# Reshaping a nanobody against an amidotransferase domain protein

The target is an Asn/Gln amidotransferase domain-containing protein from unclassified Candidatus Nanohaloarchaea.

Target sequence, possibly a single domain: MDDSQIAEIAIQNQSDLSSEELAVRQANQVEGLQVNDEGEVESFNGDKKEILSQLVEKYEEMMGNVATNLIAEEMKNRDVEASELPEKLSEKI

Starting nanobody, numbered sequentially along the chain: QVQLVESGGGLVQAGGSLRLSCAASGFTFSPNGVAWYRQAPGKEREWVAAIIIKEDRTRYADSVKGRFTISRDNAKNTVYLQMNSLKPEDTAVYYCNVLVLVGPLGLENYWGQGTQVTVSA

Predicted starting complex, target first:
């Protein structure tokens, strides 16, 4: 699974729990990540784990660790390898 | 003013069951998500279960999967946690956490005061 697809899983999970508009707005605050209004990643430029870690941190700041735990469960359900994930997520798989 | 009240806690023997309730007042019950957490003495609060309302999707921590079931009744503004096959390690104060959108870009977190669950050997 590529870096953009992994980021899109996190964004979609957050969109379901909050709103698409809010999830996308927070994702676009991450340097190296650009996301369209549909939640699709348009660019992913930079260190994979750093970008994913910042994304998860944005969502955790907004709604607490329920966000982090639900994202981790979704990654597990989609068989995303722990080695592809930042520590905040991989430690929960 | 929004208020959450947990109920249904108590003392139960290992192997027993309890059903916790989280009832909301002060708003129409339209949360985006509801989660249950628990905190045992001397430990950090840990996530137990969640329901994503829009998707009617439930998720569980590994430690409770297969034993606990989260559900909701929108007509009563209530979310439930059915806890079966209880173990002494499930002893904790259980909290509900409700996530509500306030406008398209605002999100509010509401917490109850907790209900004690004690599981004796």
């Amino acid at each position: 699974m590529d870096d953009s697809q992994i980021a899109e899983i996190a964004i979609q999970n957050q969109s379901d729990l909050s709103s698409e508009e809010l999830a996308v707005r927070q994702a676009n605050q991450v340097e190296g990540l650009q996301v369209n209004d549909e939640g699709e990643v348009e660019s992913f430029n930079g260190d994979k784990k750093e970008i994913l870690s910042q994304l998860v941190e944005k969502y955790e700041e907004m709604m607490g660790n329920v966000a982090t735990n639900l994202i981790a469960e979704e990654m597990k359900n989609r068989d995303v390898e722990a080695s592809e994930l930042p520590e905040k997520l991989s430690e929960k798989i | 003013q929004v208020q959450l009240v947990e109920s249904g806690g108590g003392l139960v023997q290992a192997g027993g069951s309890l059903r916790l309730s989280c009832a909301a007042s002060g708003f129409t019950f339209s949360p985006n998500g509801v989660a249950w957490y628990r905190q045992a003495p001397g430990k950090e609060r840990e996530w137990v279960a969640a329901i994503i309302i829009k998707e009617d999707r439930t998720r569980y921590a590994d430690s409770v999967k297969g034993r606990f079931t989260i559900s909701r009744d929108n007509a009563k503004n209530t979310v439930y946690l059915q806890m079966n096959s209880l173990k002494p390690e499930d002893t904790a104060v259980y909290y509900c956490n409700v996530l509500v959108l306030v406008g398209p870009l605002g999100l509010e977190n509401y917490w109850g005061q907790g209900t004690q669950v004690t599981v004796s050997a």

All structures and changes in binding described here come from computation, and none has been checked by experiment.

## R57Q/L105D

Q: With the starting nanobody as the reference, what do glutamine at 57 in CDR2 and aspartate at 105 in CDR3 do?

A: Predicted affinity decreases. Binder Arg57 forms a salt bridge with target Asp16, whereas Gln57 finds no lasting partner. Binder Leu105 lies against target Glu21, Leu22 and Arg25, and Asp105 trades that packing for a salt bridge to Arg25. Binder Ala50 and Ile52 also lose target Leu70. The new charge pair and fresh contacts from binder Ile53 and Lys54 apparently cannot compensate, though neither replacement can be blamed alone.

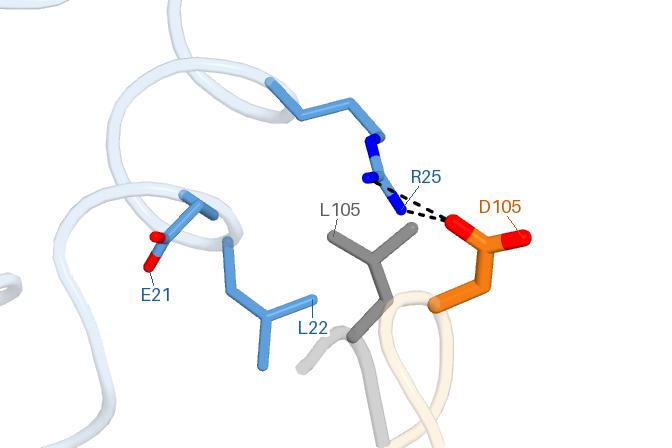
L105D beside target Glu21, Leu22 and Arg25, with the old side chain gray, the new one orange and target residues blue. Dashes in these pictures mark polar contacts in a single prediction; the description keeps to bonds found in a majority of the models.

## L101F

Q: What happens when Leu101 in the binder's CDR3 becomes phenylalanine?

A: The calculation strongly disfavors it. Leu101 rests on Ser19 in a target loop, but with phenylalanine the binder cannot be placed reliably. Both side chains are hydrophobic, so the ring's size or shape is the likely difficulty.

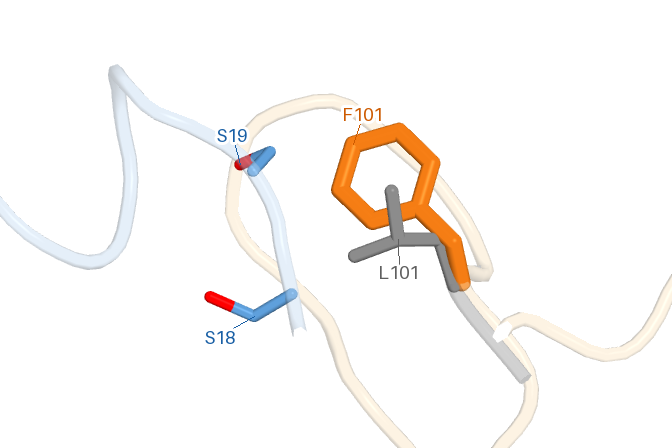
L101F with target Ser18 and Ser19.

## N109W

Q: How does tryptophan fare at CDR3 position 109?

A: By the model, this variant is far less likely to bind. Binder Asn109 only grazes target Met62 and Met63. A large ring could in principle pack against methionines, yet no dependable complex emerges, suggesting too little room.

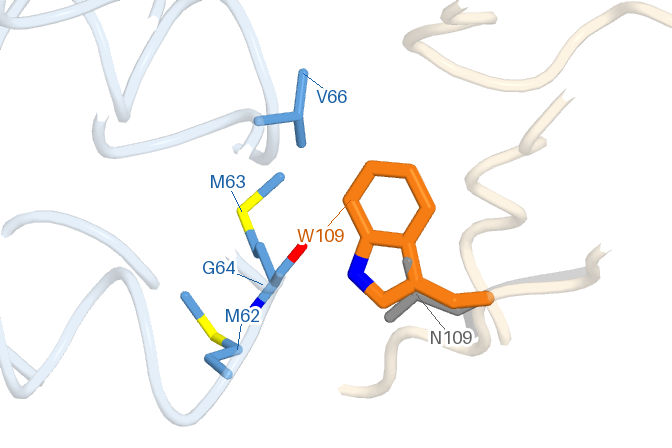
N109W with target Met62, Met63, Gly64 and Val66.

## G103S

Q: What does serine do in place of the binder's Gly103?

A: Predicted affinity is essentially unchanged, and the reference keeps glycine. Neither residue at this CDR3 position maintains contact with the target, which fits a neutral result.

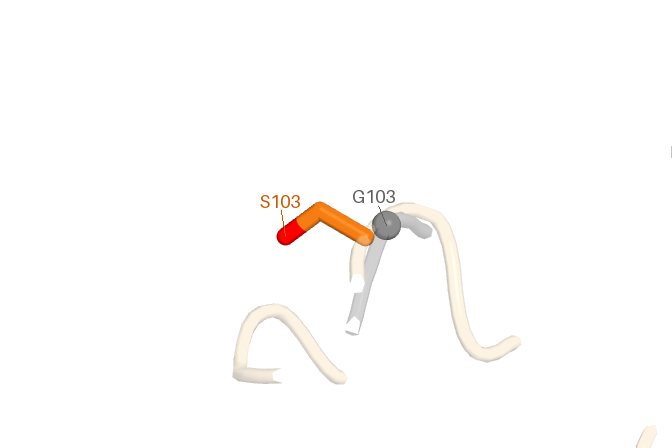
G103S, with no target residue near enough to draw.

## G33D/A50Y

Q: Suppose CDR1 takes aspartate at 33 and CDR2 takes tyrosine at 50?

A: The modelled interface deteriorates sharply. In the reference, binder Gly33 brushes target Leu17 and binder Ala50 sits against target Leu70. The variant has no convincing bound arrangement. A charge beside one leucine or a bulky ring against the other could be responsible.

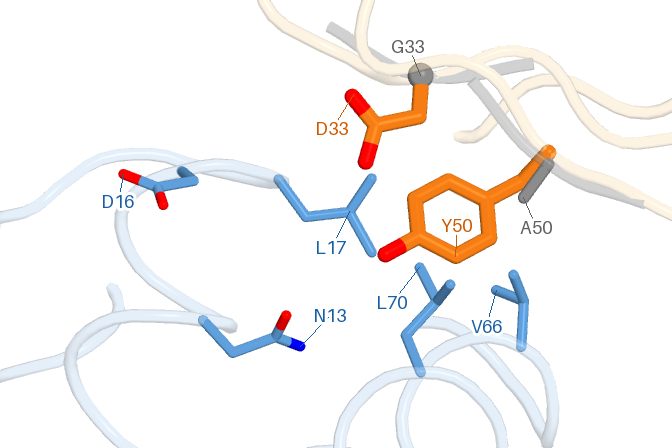
G33D/A50Y laid onto the reference pose, with target Asn13, Asp16, Leu17, Val66 and Leu70.

## F29H/N109S

Q: What follows from histidine at CDR1 position 29 together with serine at CDR3 position 109?

A: The calculation favors the pair, which becomes the reference. Binder residue 29 has no persistent target contact before or after, and Ser109 gives up asparagine's faint touch on target Met62 and Met63. Elsewhere, binder Arg57 gains a salt bridge to target Glu74. The benefit may therefore be indirect, and it cannot be assigned to either replacement.

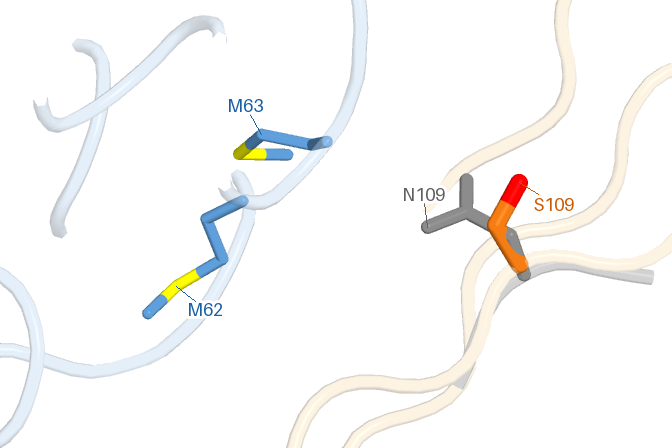
N109S with target Met62 and Met63.

## R57T

Q: What if the binder's Arg57 becomes threonine?

A: Predicted affinity falls. Arg57 now hydrogen-bonds to target Asn13 and pairs with target Asp16 and Glu74. Short, neutral threonine keeps none of this, and binder Ala50 and Ile52 again slip off target Leu70. As the glutamine variant also suggested, this acidic patch seems to need a long, positive side chain.

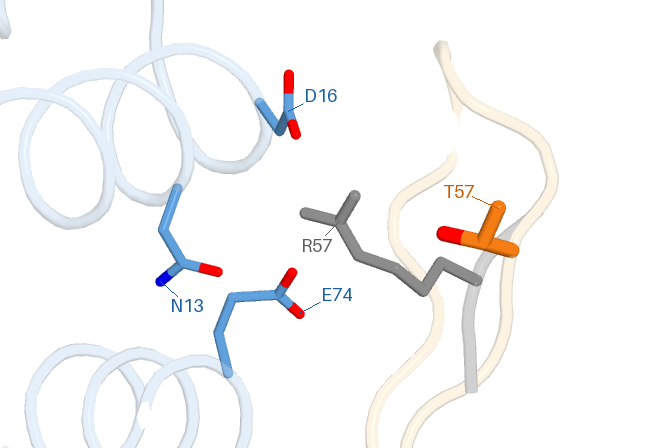
R57T with target Asn13, Asp16 and Glu74.

## L101E

Q: How does a negative charge behave at binder position 101?

A: Binding becomes much less likely in the model. Leu101 covers target Ser18 and Ser19 in this reference, while glutamate yields no trustworthy placement. Although the serines are polar, they appear to serve here as a packing surface that a carboxylate suits poorly.

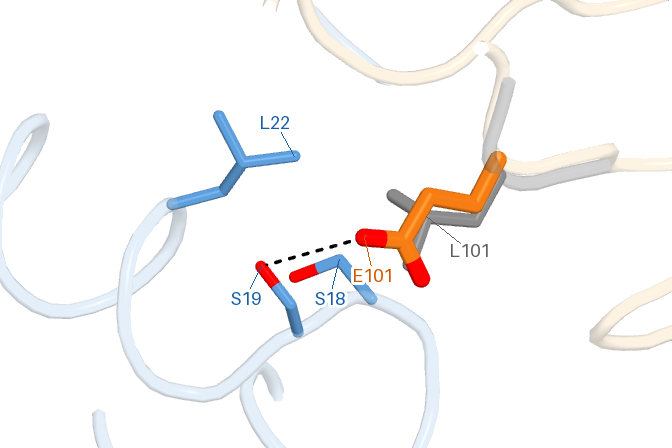
L101E with target Ser18, Ser19 and Leu22.

## L101Y

Q: And tyrosine at the same position?

A: It is heavily disfavored by the calculation. Its hydroxyl could hydrogen-bond to a serine, but leucine's fit against target Ser18 and Ser19 gives way to an uncertain complex. Together with phenylalanine, this suggests that aromatic rings do not fit here.

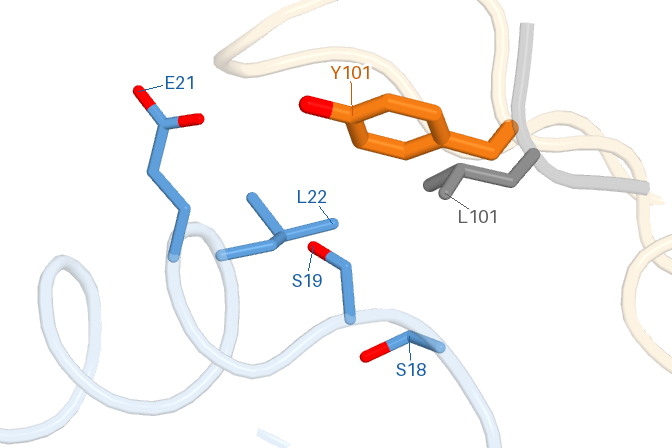
L101Y with target Ser18, Ser19, Glu21 and Leu22.

## G33A

Q: What does adding a methyl group to the binder's Gly33 change?

A: The modelled interface deteriorates. Alanine skims target Leu17 just as glycine does, but binder Ala50 loses target Leu70, which binder Trp47 picks up, and binder Arg57 loses target Asn13 and Glu74. Even a small side chain may shift how the binder sits, consistent with the variant containing Asp33.

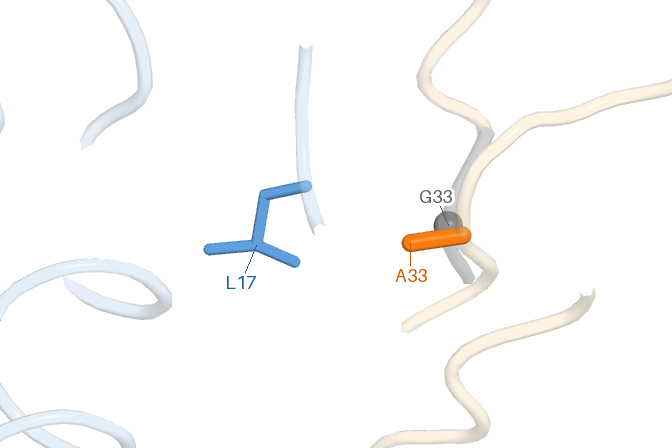
G33A with target Leu17.

## L99F/L107R

Q: Where do phenylalanine at 99 and arginine at 107, both in CDR3, take the design?

A: Predicted affinity drops steeply. Binder Leu99 nestles against target Leu17 and Met63, and binder Leu107 against target Ser18, Met62 and Met63. The variant settles into no credible binding mode. Extra bulk, a charge on this largely hydrophobic patch, or both may be the cause.

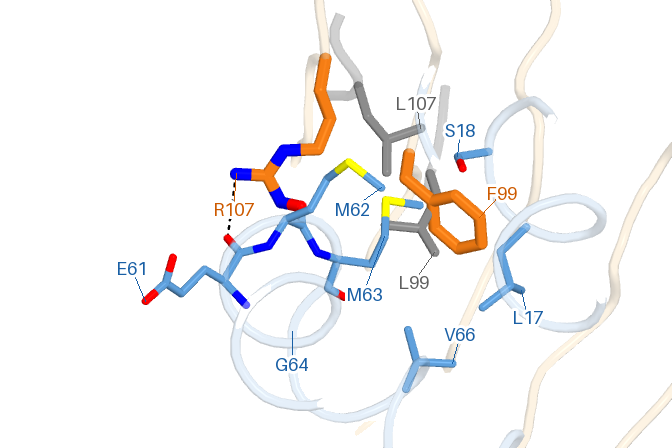
L99F/L107R with target residues including Leu17, Ser18, Met62 and Met63.

## G103S in the F29H/N109S background

Q: What does serine at binder position 103 do in the current reference?

A: Predicted affinity increases, and Ser103 is carried forward. It still makes no sustained target contact, while binder Lys54 loses its packing on target Asp16 and binder Arg57 its hydrogen bond to target Asn13. The contacts do not explain the gain. Serine might restrict the loop's flexibility, but its earlier neutral result means any such benefit would depend on the background.

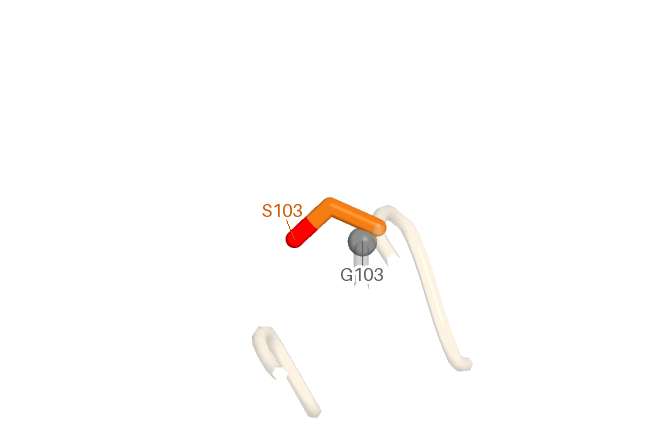
G103S, with no target residue within drawing range.

## K54Q

Q: What comes of exchanging the binder's Lys54, in CDR2, for glutamine?

A: The model rates this variant less likely to bind. Lys54 only lightly touches target Ser15 and Asp16, and Gln54 has no regular contact. A positive charge may help even without a salt bridge, perhaps by offsetting repulsion between binder Glu55 and target Asp16.

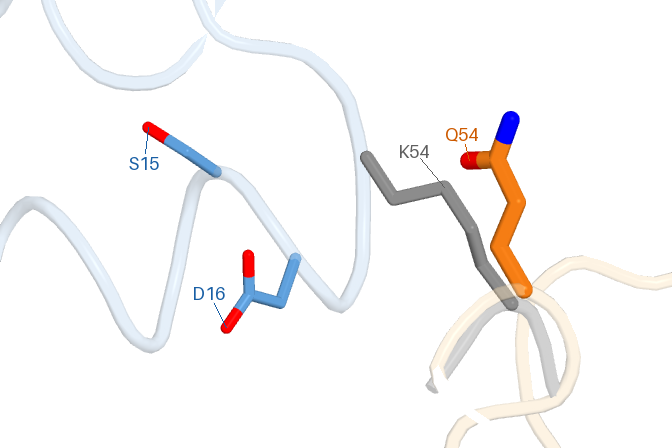
K54Q with target Ser15 and Asp16.

## A35I/I52V

Q: What if CDR1 position 35 grows to isoleucine while CDR2 position 52 shrinks to valine?

A: The modelled interface deteriorates greatly. Binder Ile35 still meets target Val66, and binder Val52 keeps target Asp16 and Leu17 but misses Leu70. Binder Tyr37 loses its packing on target Asn65 and its hydrogen bond to the Val66 backbone, and binder Arg57 loses its bridge to Asp16. New polar contacts from binder Arg59 suggest a shifted fit, to which either replacement could contribute.

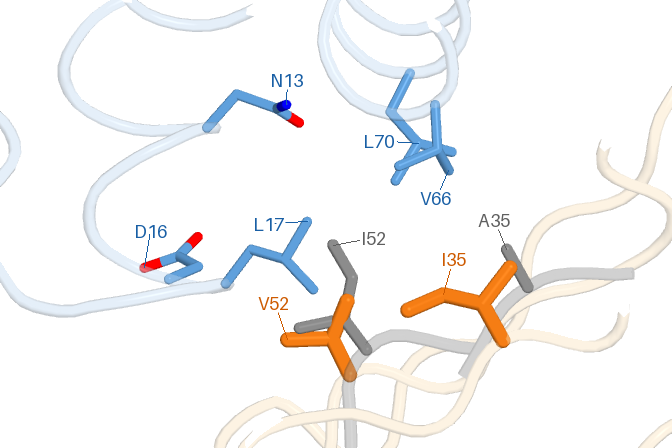
A35I/I52V with target Asn13, Asp16, Leu17, Val66 and Leu70.

## A50P

Q: How does proline compare with alanine at binder position 50?

A: The calculation disfavors it by a wide margin. Alanine's methyl group touches target Leu70, whereas the proline variant has no well-defined position on the target. Proline constrains the backbone and lacks an amide hydrogen, so it may distort the strand at the start of CDR2.

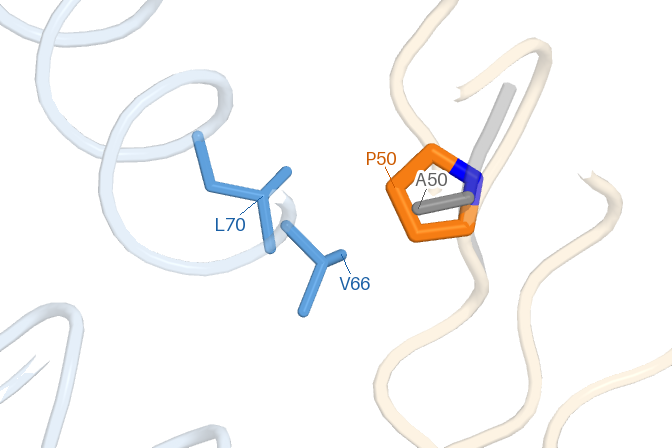
A50P with target Val66 and Leu70.

## L101V

Q: What does the smaller valine do at binder position 101?

A: Predicted affinity decreases, though less than with the rings or glutamate. Valine retains target Ser18 but no longer reaches Ser19, and contacts gained by binder Lys54 and Arg57 apparently do not make up for it. Aliphatic character seems to preserve the binding mode, while leucine's length completes the fit.

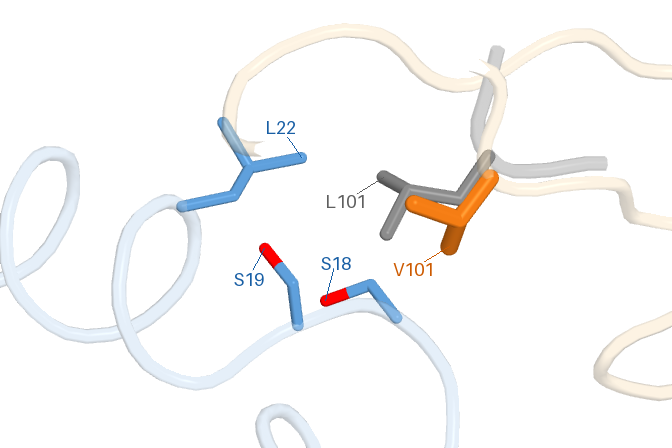
L101V with target Ser18, Ser19 and Leu22.

## L107I

Q: What happens when the binder's Leu107 becomes its isomer, isoleucine?

A: The modelled interface improves, making this the reference. Ile107 keeps target Ser18, Met62 and Met63 and adds Leu22, so moving the branch point plausibly fills this hydrophobic patch better. Binder Tyr37 and Trp47 gain packing on target Val66 and Glu73, respectively, and binder Lys54 hydrogen-bonds to the backbone of target Ser15. Binder Arg57 gives up its bridge to target Glu74.

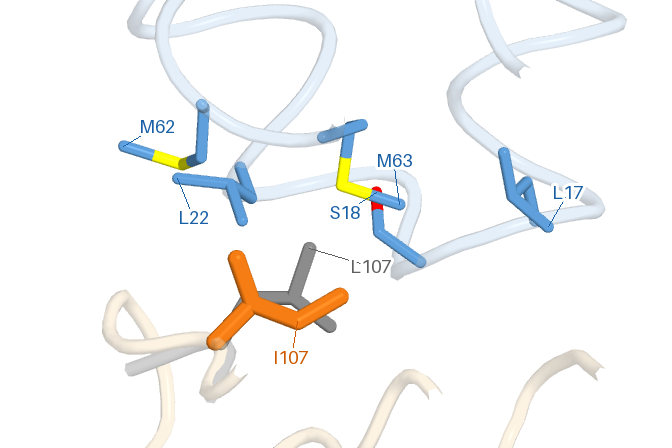
L107I with target Leu17, Ser18, Leu22, Met62 and Met63.

## L99I

Q: What does the same exchange do at binder position 99?

A: Here it is disfavored by the calculation. Leu99 presses against target Leu17 and Met63, while Ile99 makes only glancing contact with them and with Val66. Branching nearer the backbone probably puts the bulk in a less useful place.

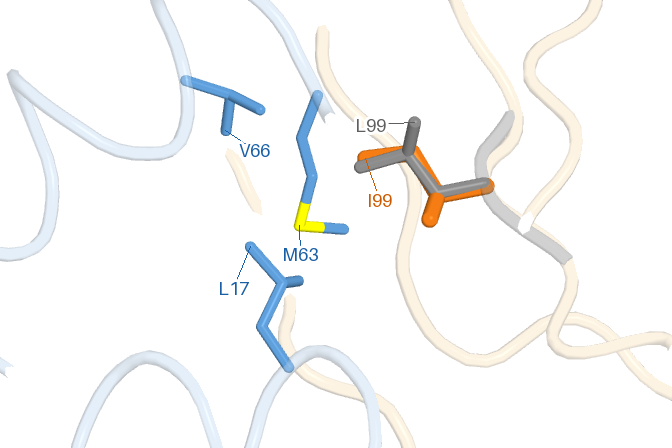
L99I with target Leu17, Met63 and Val66.

## K54Y/E55N

Q: What results from tyrosine at 54 and asparagine at 55 in CDR2?

A: By the model, binding is far less likely. Binder Lys54 bonds to the backbone of target Ser15, and both it and binder Glu55 lie against target Asp16. Tyr54 scarcely reaches Asp16, Asn55 disengages, and binder Trp47 loses target Glu73. Relieving the repulsion between Glu55 and Asp16 seems insufficient to cover these losses, although the replacements' effects cannot be separated.

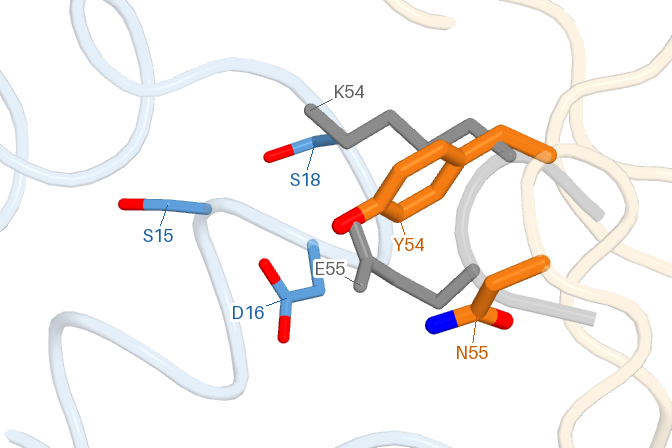
K54Y/E55N with target Ser15, Asp16 and Ser18.

## F29H/G103S/L107I/N109S

The best design overall carries these four replacements. The calculation favors it strongly over the starting nanobody, and its interface is predicted with confidence.

Final sequence: QVQLVESGGGLVQAGGSLRLSCAASGFTHSPNGVAWYRQAPGKEREWVAAIIIKEDRTRYADSVKGRFTISRDNAKNTVYLQMNSLKPEDTAVYYCNVLVLVSPLGIESYWGQGTQVTVSA

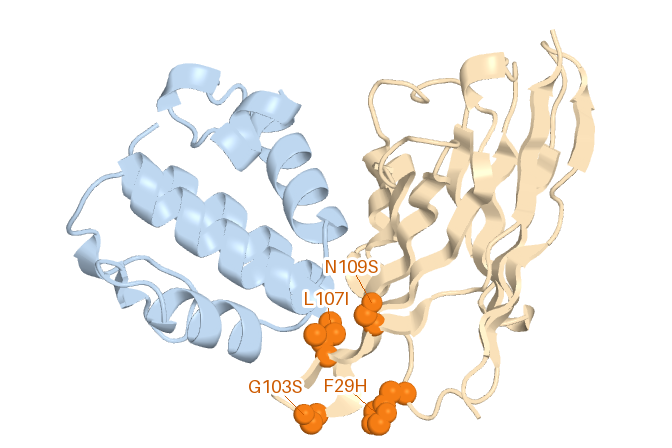
The final complex, with the target pale blue, the binder pale orange and the side chains of F29H/G103S/L107I/N109S as orange spheres.

## What this target wants from a binder

The predictions favor closely fitted aliphatic side chains in CDR3: leucine at 99 against target Leu17 and Met63, leucine at 101 against target Ser19, and isoleucine at 107 against target Leu22, Met62 and Met63. Binder Leu105 extends this surface to target Glu21 and Arg25.

Near target Asp16, they favor long, positive side chains, namely binder Lys54 and Arg57. Around target Leu17, Val66 and Leu70, they favor keeping binder Gly33, Ala35, Ala50 and Ile52, though 35 and 52 were only changed together. Packing by binder Tyr37 and Trp47 and salt bridges from binder Arg59, Asp62 and Lys65 also support the modelled interface, but these positions were never varied.

The predictions argue against rings or a negative charge at binder position 101, tryptophan at 109, proline at 50, added bulk at 33 and loss of the positive charges in CDR2. Replacements with no direct contact can also raise predicted affinity, but their value may depend on the rest of the sequence.